# Side-chain replacements in an antibody Fv directed at CbiX

The target is the cobalamin biosynthesis protein CbiX from Oceanospirillum.

Target sequence: MQQQKKVLVLLAHGSRDPRWQEPFHQLTQQITESQNNPVYLAFMELCSPSLEEVVAQVDSQQYQQLEIIPLFFSAGRHLRHDVPQQIEELARKYPQLSIHLQGPIGLHPKMTQTLTELIQDM

Starting Fv, with each chain numbered sequentially: VH: EVQLVESGGGLVQPGGSLRLSCAASGYDFDISIINWVRQAPGKGLEWVGRIYTKSGAAQYSGKFKGRFTISADTSKNTAYLQMNSLRAEDTAVYYCARLGPYEFFPERVWGQGTLVTVSS VL: DIQMTQSPSSLSASVGDRVTITCRSSQSLLSVVGNNYLEWYQQKPGKAPKLLIYKASSLESGVPSRFSGSGSGTDFTLTISSLQPEDFATYYCFQIYTNPPTFGQGTKVEIK

This is the structural model for those sequences.
Amino acid sequence: MQQQKKVLVLLAHGSRDPRWQEPFHQLTQQITESQNNPVYLAFMELCSPSLEEVVAQVDSQQYQQLEIIPLFFSAGRHLRHDVPQQIEELARKYPQLSIHLQGPIGLHPKMTQTLTELIQDM
Amino acid sequence: EVQLVESGGGLVQPGGSLRLSCAASGYDFDISIINWVRQAPGKGLEWVGRIYTKSGAAQYSGKFKGRFTISADTSKNTAYLQMNSLRAEDTAVYYCARLGPYEFFPERVWGQGTLVTVSS
Amino acid sequence: DIQMTQSPSSLSASVGDRVTITCRSSQSLLSVVGNNYLEWYQQKPGKAPKLLIYKASSLESGVPSRFSGSGSGTDFTLTISSLQPEDFATYYCFQIYTNPPTFGQGTKVEIK
Repeated sequence: MQQQKKVLVLLAHGSRDPRWQEPFHQLTQQITESQNNPVYLAFMELCSPSLEEVVAQVDSQQYQQLEIIPLFFSAGRHLRHDVPQQIEELARKYPQLSIHLQGPIGLHPKMTQTLTELIQDM
Repeated sequence: EVQLVESGGGLVQPGGSLRLSCAASGYDFDISIINWVRQAPGKGLEWVGRIYTKSGAAQYSGKFKGRFTISADTSKNTAYLQMNSLRAEDTAVYYCARLGPYEFFPERVWGQGTLVTVSS
Repeated sequence: DIQMTQSPSSLSASVGDRVTITCRSSQSLLSVVGNNYLEWYQQKPGKAPKLLIYKASSLESGVPSRFSGSGSGTDFTLTISSLQPEDFATYYCFQIYTNPPTFGQGTKVEIK
């Protein structure tokens, strides 16, 4: 039986405030409904689940491929330093898991186009 | 502009050991995954392993059965390939390269290679 | 491990010819975000490999537009639209989708 198990992880900054977290949970649900692969939400800090907690769950369910999409507007300190460091520790702990880190969603050309259109309508 | 320069290749007898160095120059070594790739004479490219330089986490091709160890010294901007129990089939040009899984990191960079010859 | 199989192993061509090289992976390289983690490298004798194409079809900066990549999933093609004298080399496909990353066996392009 040939299986190719892959997963999408949305990565947000995090906050202790549940009101800050809720839009990300709702976005994750919408994305999950729009496609066929599992989608998880992880936070960098300050609330659960952490990236490590999500990756541990992904590994325990025998997923082999993991794509991380940072829900950041730009490539700040977190994406240049903190996220790569977390991924390096996860690579140590889960050496069979293939982890790909995407650029921040805010720098995607479609995001730029969308923001331009929204501001024109204001 | 990151540059990678390998060194430490040479002639070694079967059963011997050799340590290769991969010196990085430029401002970006801190955020780096360094790979080792080898090429036997007249043959194709073969991935040996890689290291995540900050954590020291290393991954290896299973073909080497623990004979090779990859390490890094970030204070010297250098990665190392320690090769033990060398065999004739380990004769190859050894390259270091940035090939990493991070899609938006700096461009791929290859060193010029260093030749290791295992012969009695 | 993902096996990467190139075809042909070698070919002879003249300057100006259209050249195609294929690469087949034993498993799909198509990610959940729609990227095919397949790269094409060019290597000349005595030199390190040089990246031509990443993500199956994206042209690396500084690479001539006569090089193009296509395909998705398991079947990929490198095309040189009009072969130039400097294009005689060995070409490798390389997957970075799953560990361990693996190369194809290479395709040698020789002058006729």

All structures and binding outcomes described here come from prediction rather than experiment.

## 1. Heavy-chain S55Y / light-chain V33T

Together, these replacements are predicted to strongly disfavor binding. In the starting design, which serves as the first template, heavy-chain Ser55 of CDR-H2 hydrogen-bonds to the target's helical Glu88 and Arg92. Light-chain Val33 of CDR-L1 rests against target Glu67 and Ile69. The variant has no reliable pose. Tyrosine may crowd the helix, or threonine may spoil a nonpolar contact, but the effects cannot be separated.

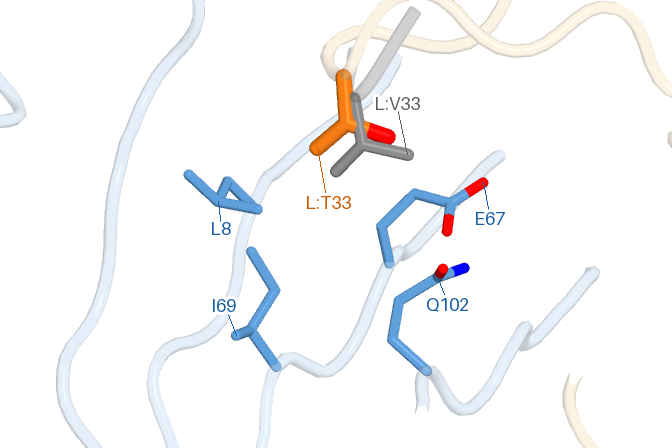
Light-chain V33T overlaid on the template pose near target Leu8, Glu67, Ile69 and Gln102, with the old side chain gray, the new one orange and the target blue. Throughout, dashed lines are the polar contacts of just the one model drawn; only those that persist from model to model count as bonds in the text.

## 2. Light-chain Y37T

For the Y37T variant, predicted affinity stays roughly level. In CDR-L1, Tyr37 hydrogen-bonds to target Glu67 and Gln102 and lies against Glu67 and His100, whereas threonine only grazes His100. Light-chain Val32 and Val33 also lose contacts, but heavy-chain Glu103 gains a hydrogen bond to His100, which may compensate. The template is unchanged.

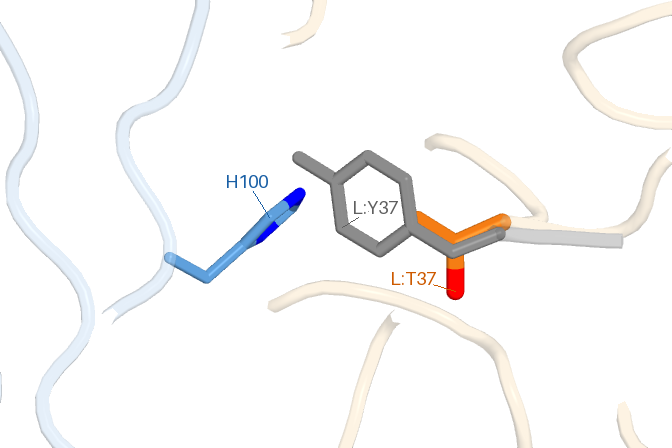
Light-chain Y37T beside target His100, with the old binder overlaid on the new pose.

## 3. Light-chain V32T

Carrying V32T, the binder is expected to attach far less firmly. Val32 of CDR-L1 nestles among target Lys6, Leu8, Asn37 and Glu67, and the variant cannot be placed with confidence. Threonine has nearly the shape of valine, so the likely problem is polarity: a hydroxyl is costly to bury without a hydrogen-bond partner.

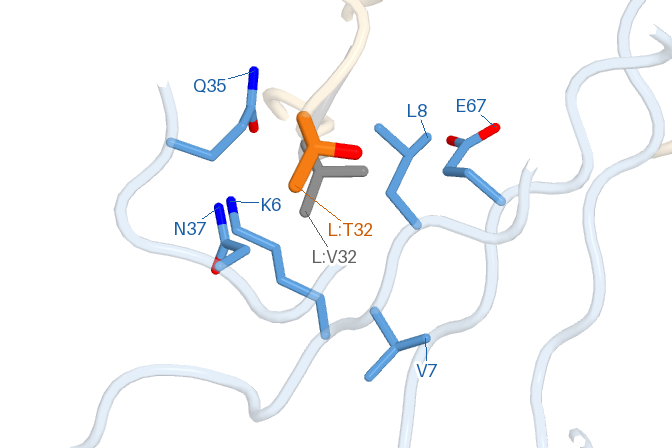
Light-chain V32T with target Lys6, Val7, Leu8, Gln35, Asn37 and Glu67.

## 4. Heavy-chain I31D

With I31D, the target is predicted to find the binder a much looser partner. Ile31 of CDR-H1 only brushes target Arg80 and His81. Aspartate might seem a good match for those neighbors, yet no dependable pose emerges. The slight original contact does not explain so large a loss.

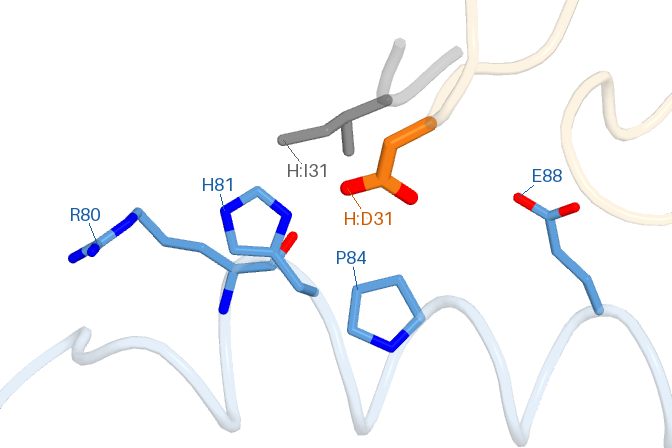
Heavy-chain I31D overlaid on the template pose near target Arg80, His81, Pro84 and Glu88.

## 5. Heavy-chain A57F

Modelled binding of the A57F variant is stronger than that of the template. Ala57 of CDR-H2 touches only target Arg92, while phenylalanine covers both Ala91 and Arg92. Heavy-chain Pro101 also gains contact with target His100. The ring probably helps by burying more of the helix surface, including the hydrocarbon stretch of the arginine. This design becomes the template.

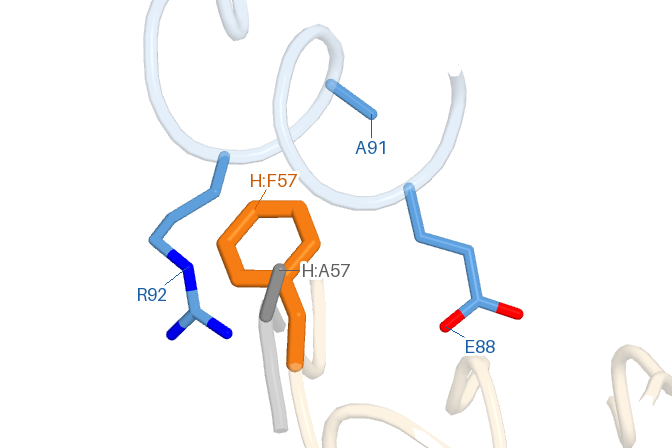
Heavy-chain A57F with target Glu88, Ala91 and Arg92.

## 6. Light-chain Y97K

The Y97K variant is predicted to bind much worse. Tyr97 of CDR-L3 lies against target Gln65 and hydrogen-bonds to it through the backbone. Lysine retains that backbone, but the complex no longer settles into a credible arrangement. Loss of the ring, or a new positive charge near target Lys6, could be responsible.

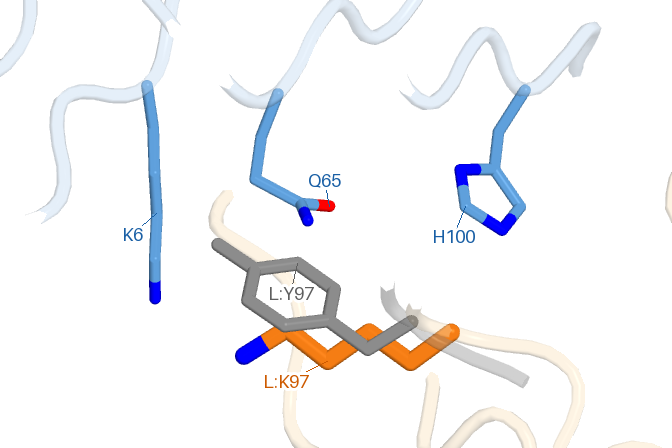
Light-chain Y97K with target Lys6, Gln65 and His100.

## 7. Heavy-chain Y102I / light-chain S31K

This pair has a strongly unfavorable influence on predicted binding. Heavy-chain Tyr102 of CDR-H3 contacts target Ile87 and Leu101, while light-chain Ser31 of CDR-L1 skims Lys6 and Glu67. The variant's placement is uncertain. Branched isoleucine may fit poorly where a flat ring lay, or the added lysine may repel Lys6; neither is tested alone.

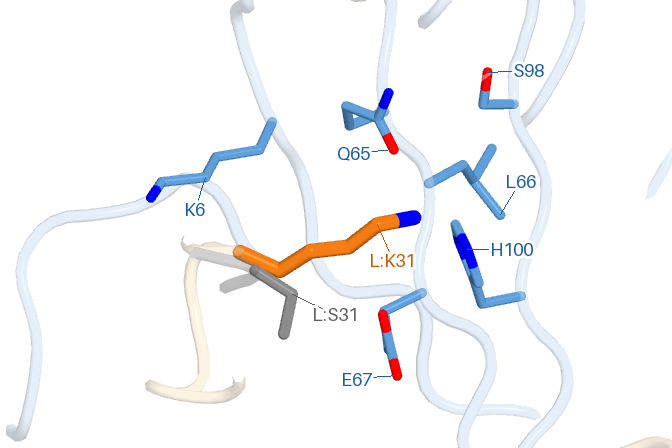
Light-chain S31K overlaid on the template pose near target Lys6, Gln65, Leu66, Glu67, Ser98 and His100.

## 8. Light-chain Y37D

For the Y37D variant, computed affinity falls steeply. The contacts of Tyr37 with target Glu67, His100 and Gln102 give way to no convincing pose. Since threonine was tolerated here in the earlier template, losing the ring seems an insufficient explanation. Repulsion between aspartate and Glu67 is more plausible.

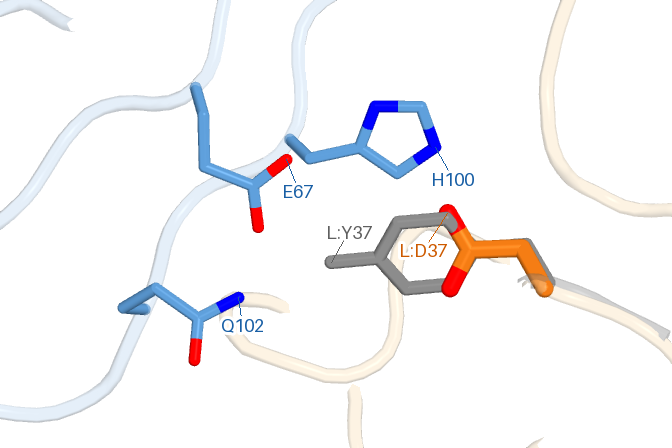
Light-chain Y37D overlaid on the template pose near target Glu67, His100 and Gln102.

## 9. Light-chain S31Y/Y37S

Carrying S31Y/Y37S, the binder is predicted to hold the target far more weakly. These CDR-L1 replacements add bulk beside target Lys6 and Glu67 and remove the tyrosine that reaches Glu67, His100 and Gln102. No trustworthy pose results. Crowding at light-chain position 31 is possible, but serine at position 37 could equally be at fault.

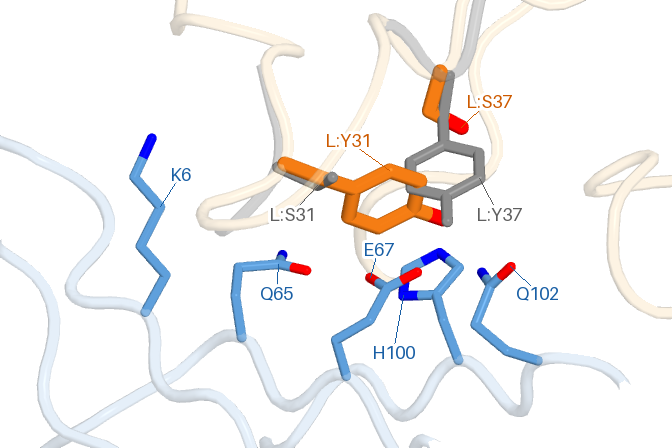
Light-chain S31Y/Y37S overlaid on the template pose near target Lys6, Gln65, Glu67, His100 and Gln102.

## 10. Heavy-chain F104L

F104L is expected to make the binder a much looser partner. Phe104 of CDR-H3 fills a site lined by target Ala75, Leu79, Arg80, Gly103 and Pro104. Leucine contacts only Leu101, and neighboring heavy-chain Tyr102 loses its hold on Ile87 and Leu101. New contacts from heavy-chain Glu103 and light-chain Val33 do not make up the difference. The site appears to need the breadth of a ring as well as hydrophobicity.

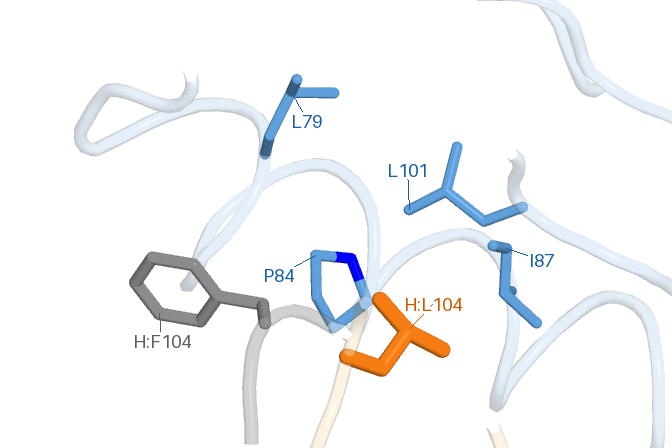
Heavy-chain F104L with target Leu79, Pro84, Ile87 and Leu101, the old binder overlaid on the new pose.

## 11. Heavy-chain Y52R/F57V

Predicted binding of the Y52R/F57V variant is far weaker than that of the template. In CDR-H2, Tyr52 rests on target Glu88 and Ala91, and Phe57 on Ala91 and Arg92. Although arginine could in principle pair with Glu88, the variant finds no well-defined position. Stripping both rings from the helix is a likely cause, with their individual shares unknown.

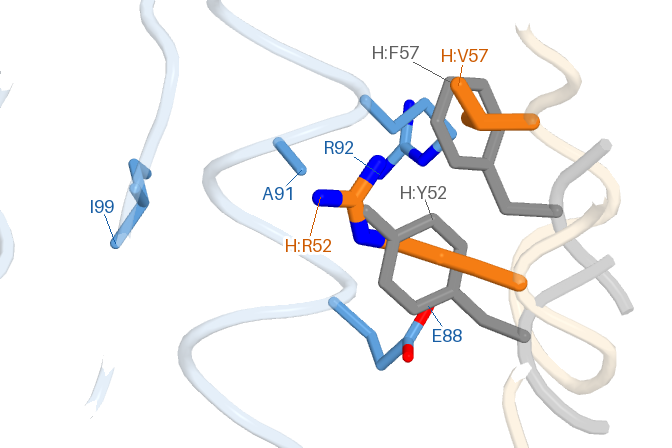
Heavy-chain Y52R/F57V with target Glu88, Ala91, Arg92 and Ile99.

## 12. Light-chain Y37H

The Y37H variant is modelled to bind about as well as the template. Histidine gives up the tyrosine's hydrogen bonds to target Glu67 and Gln102, but keeps contact with His100 and hydrogen-bonds to it. Light-chain Val32 loses contact with Lys6 and Asn37 while gaining a backbone hydrogen bond to Glu67. The exchanges appear to balance, and Tyr37 is retained.

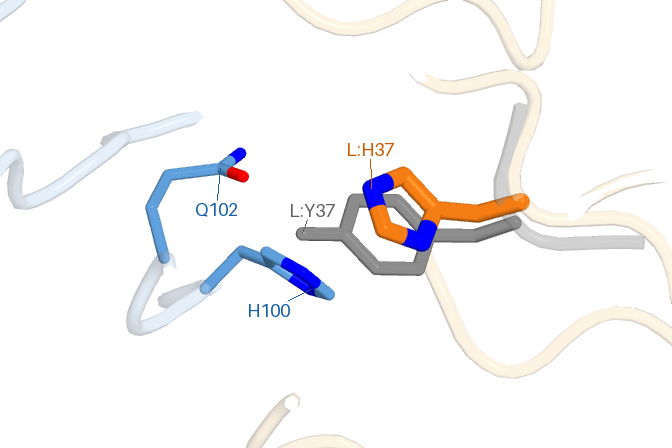
Light-chain Y37H with target His100 and Gln102, the old binder overlaid on the new pose.

## 13. Heavy-chain I31T/F57Y

These replacements are predicted to disfavor binding. Tyr57 preserves the ring contacts with target Ala91 and Arg92 and adds a hydrogen bond to the Ala91 backbone. However, Ile31, which in this template leans on target His81 and Pro84, becomes a threonine that scarcely reaches Arg80 and His81. That lost packing may explain the decline, consistent with I31D, although the tyrosine cannot be cleared.

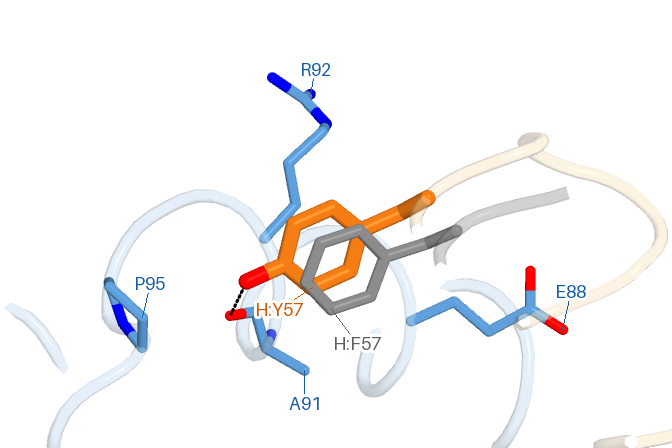
Heavy-chain F57Y with target Glu88, Ala91, Arg92 and Pro95.

## 14. Heavy-chain Y102F / light-chain P100L

For this variant, predicted affinity rises. Heavy-chain Phe102 keeps the tyrosine's contacts with target Ile87 and Leu101 and adds Pro84, a nonpolar setting that may suit a ring without a hydroxyl. Light-chain position 100, in CDR-L3, makes no lasting target contact as either proline or leucine.

Nearby, light-chain Tyr97 and Thr98 lose hydrogen bonds to target Gln65, while light-chain Asn99 gains one to the Pro95 backbone. Heavy-chain Pro101 also forms a backbone hydrogen bond with target Leu101. Neither replacement can be credited alone, and both enter the template.

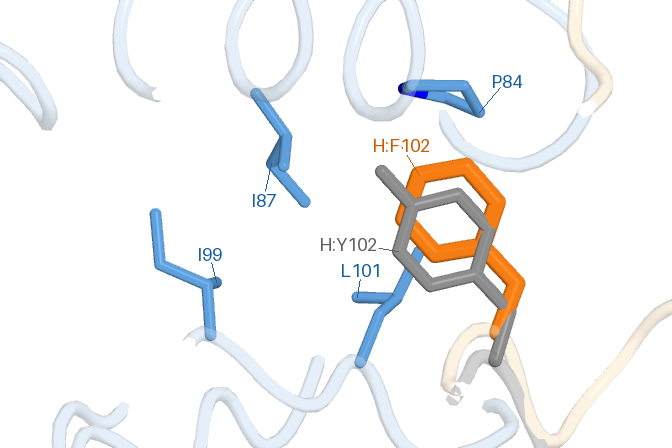
Heavy-chain Y102F with target Pro84, Ile87, Ile99 and Leu101.

## 15. Heavy-chain S32G/E103S

Carrying S32G/E103S, the binder is expected to attach with about equal firmness. In CDR-H1, Ser32 hardly meets target Glu88, whereas glycine makes a backbone hydrogen bond to it. In CDR-H3, Ser103 keeps the glutamate's backbone pairing with target Leu101, trading packing on Leu101 and Gln102 for hydrogen bonds to the Leu101 and Gly103 backbones. The extra bonds bring no evident net gain, so the template stands.

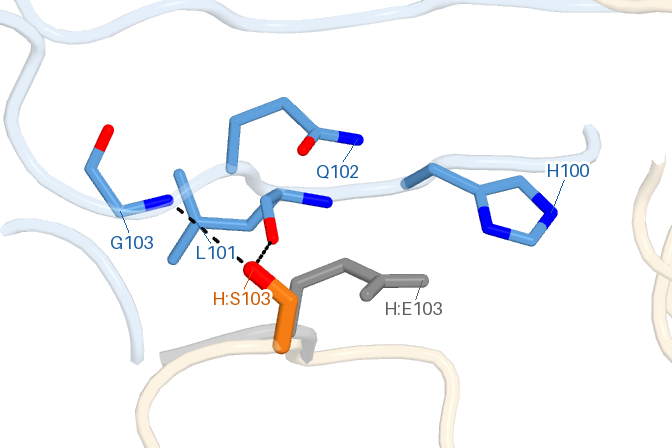
Heavy-chain E103S with target His100, Leu101, Gln102 and Gly103.

## The resulting Fv and what the target favors

Design 14 is the best overall, carrying heavy-chain A57F/Y102F and light-chain P100L. Its interface is confidently modelled, and its predicted binding is far better than at the start.

Final sequence: VH: EVQLVESGGGLVQPGGSLRLSCAASGYDFDISIINWVRQAPGKGLEWVGRIYTKSGFAQYSGKFKGRFTISADTSKNTAYLQMNSLRAEDTAVYYCARLGPFEFFPERVWGQGTLVTVSS VL: DIQMTQSPSSLSASVGDRVTITCRSSQSLLSVVGNNYLEWYQQKPGKAPKLLIYKASSLESGVPSRFSGSGSGTDFTLTISSLQPEDFATYYCFQIYTNLPTFGQGTKVEIK

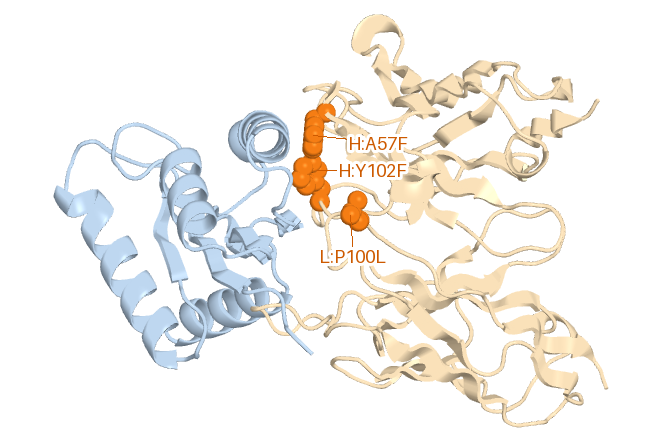
The final complex, with the target pale blue, the binder pale orange and side chains that differ from the start as orange spheres.

The predictions favor aromatic heavy-chain side chains against the target's helical surface. Phe104 fills the site around Leu79, and Phe57 covers Ala91, Arg92 and Pro95. With less direct evidence, they also favor Phe102 against Pro84, Ile87 and Leu101, and Tyr52 against Glu88 and Ala91. Heavy-chain Ile31 is best left nonpolar.

Along the target's strands, the predictions favor nonpolar light-chain Val32 beside Lys6 and Leu8, and Tyr97 against Gln65. Backbone pairing with target Leu101 persists with either glutamate or serine at heavy-chain position 103. Light-chain position 37 accepts tyrosine, histidine or threonine.

The models argue against an acid at light-chain position 37 or heavy-chain position 31, lysine at light-chain position 97, threonine at light-chain position 32 and leucine at heavy-chain position 104. Enlarging heavy-chain Ser55 or light-chain Ser31 is also suspect, though tested only in pairs. Both predicted gains coincide with wider nonpolar contact, while added hydrogen bonds are no guarantee of improvement.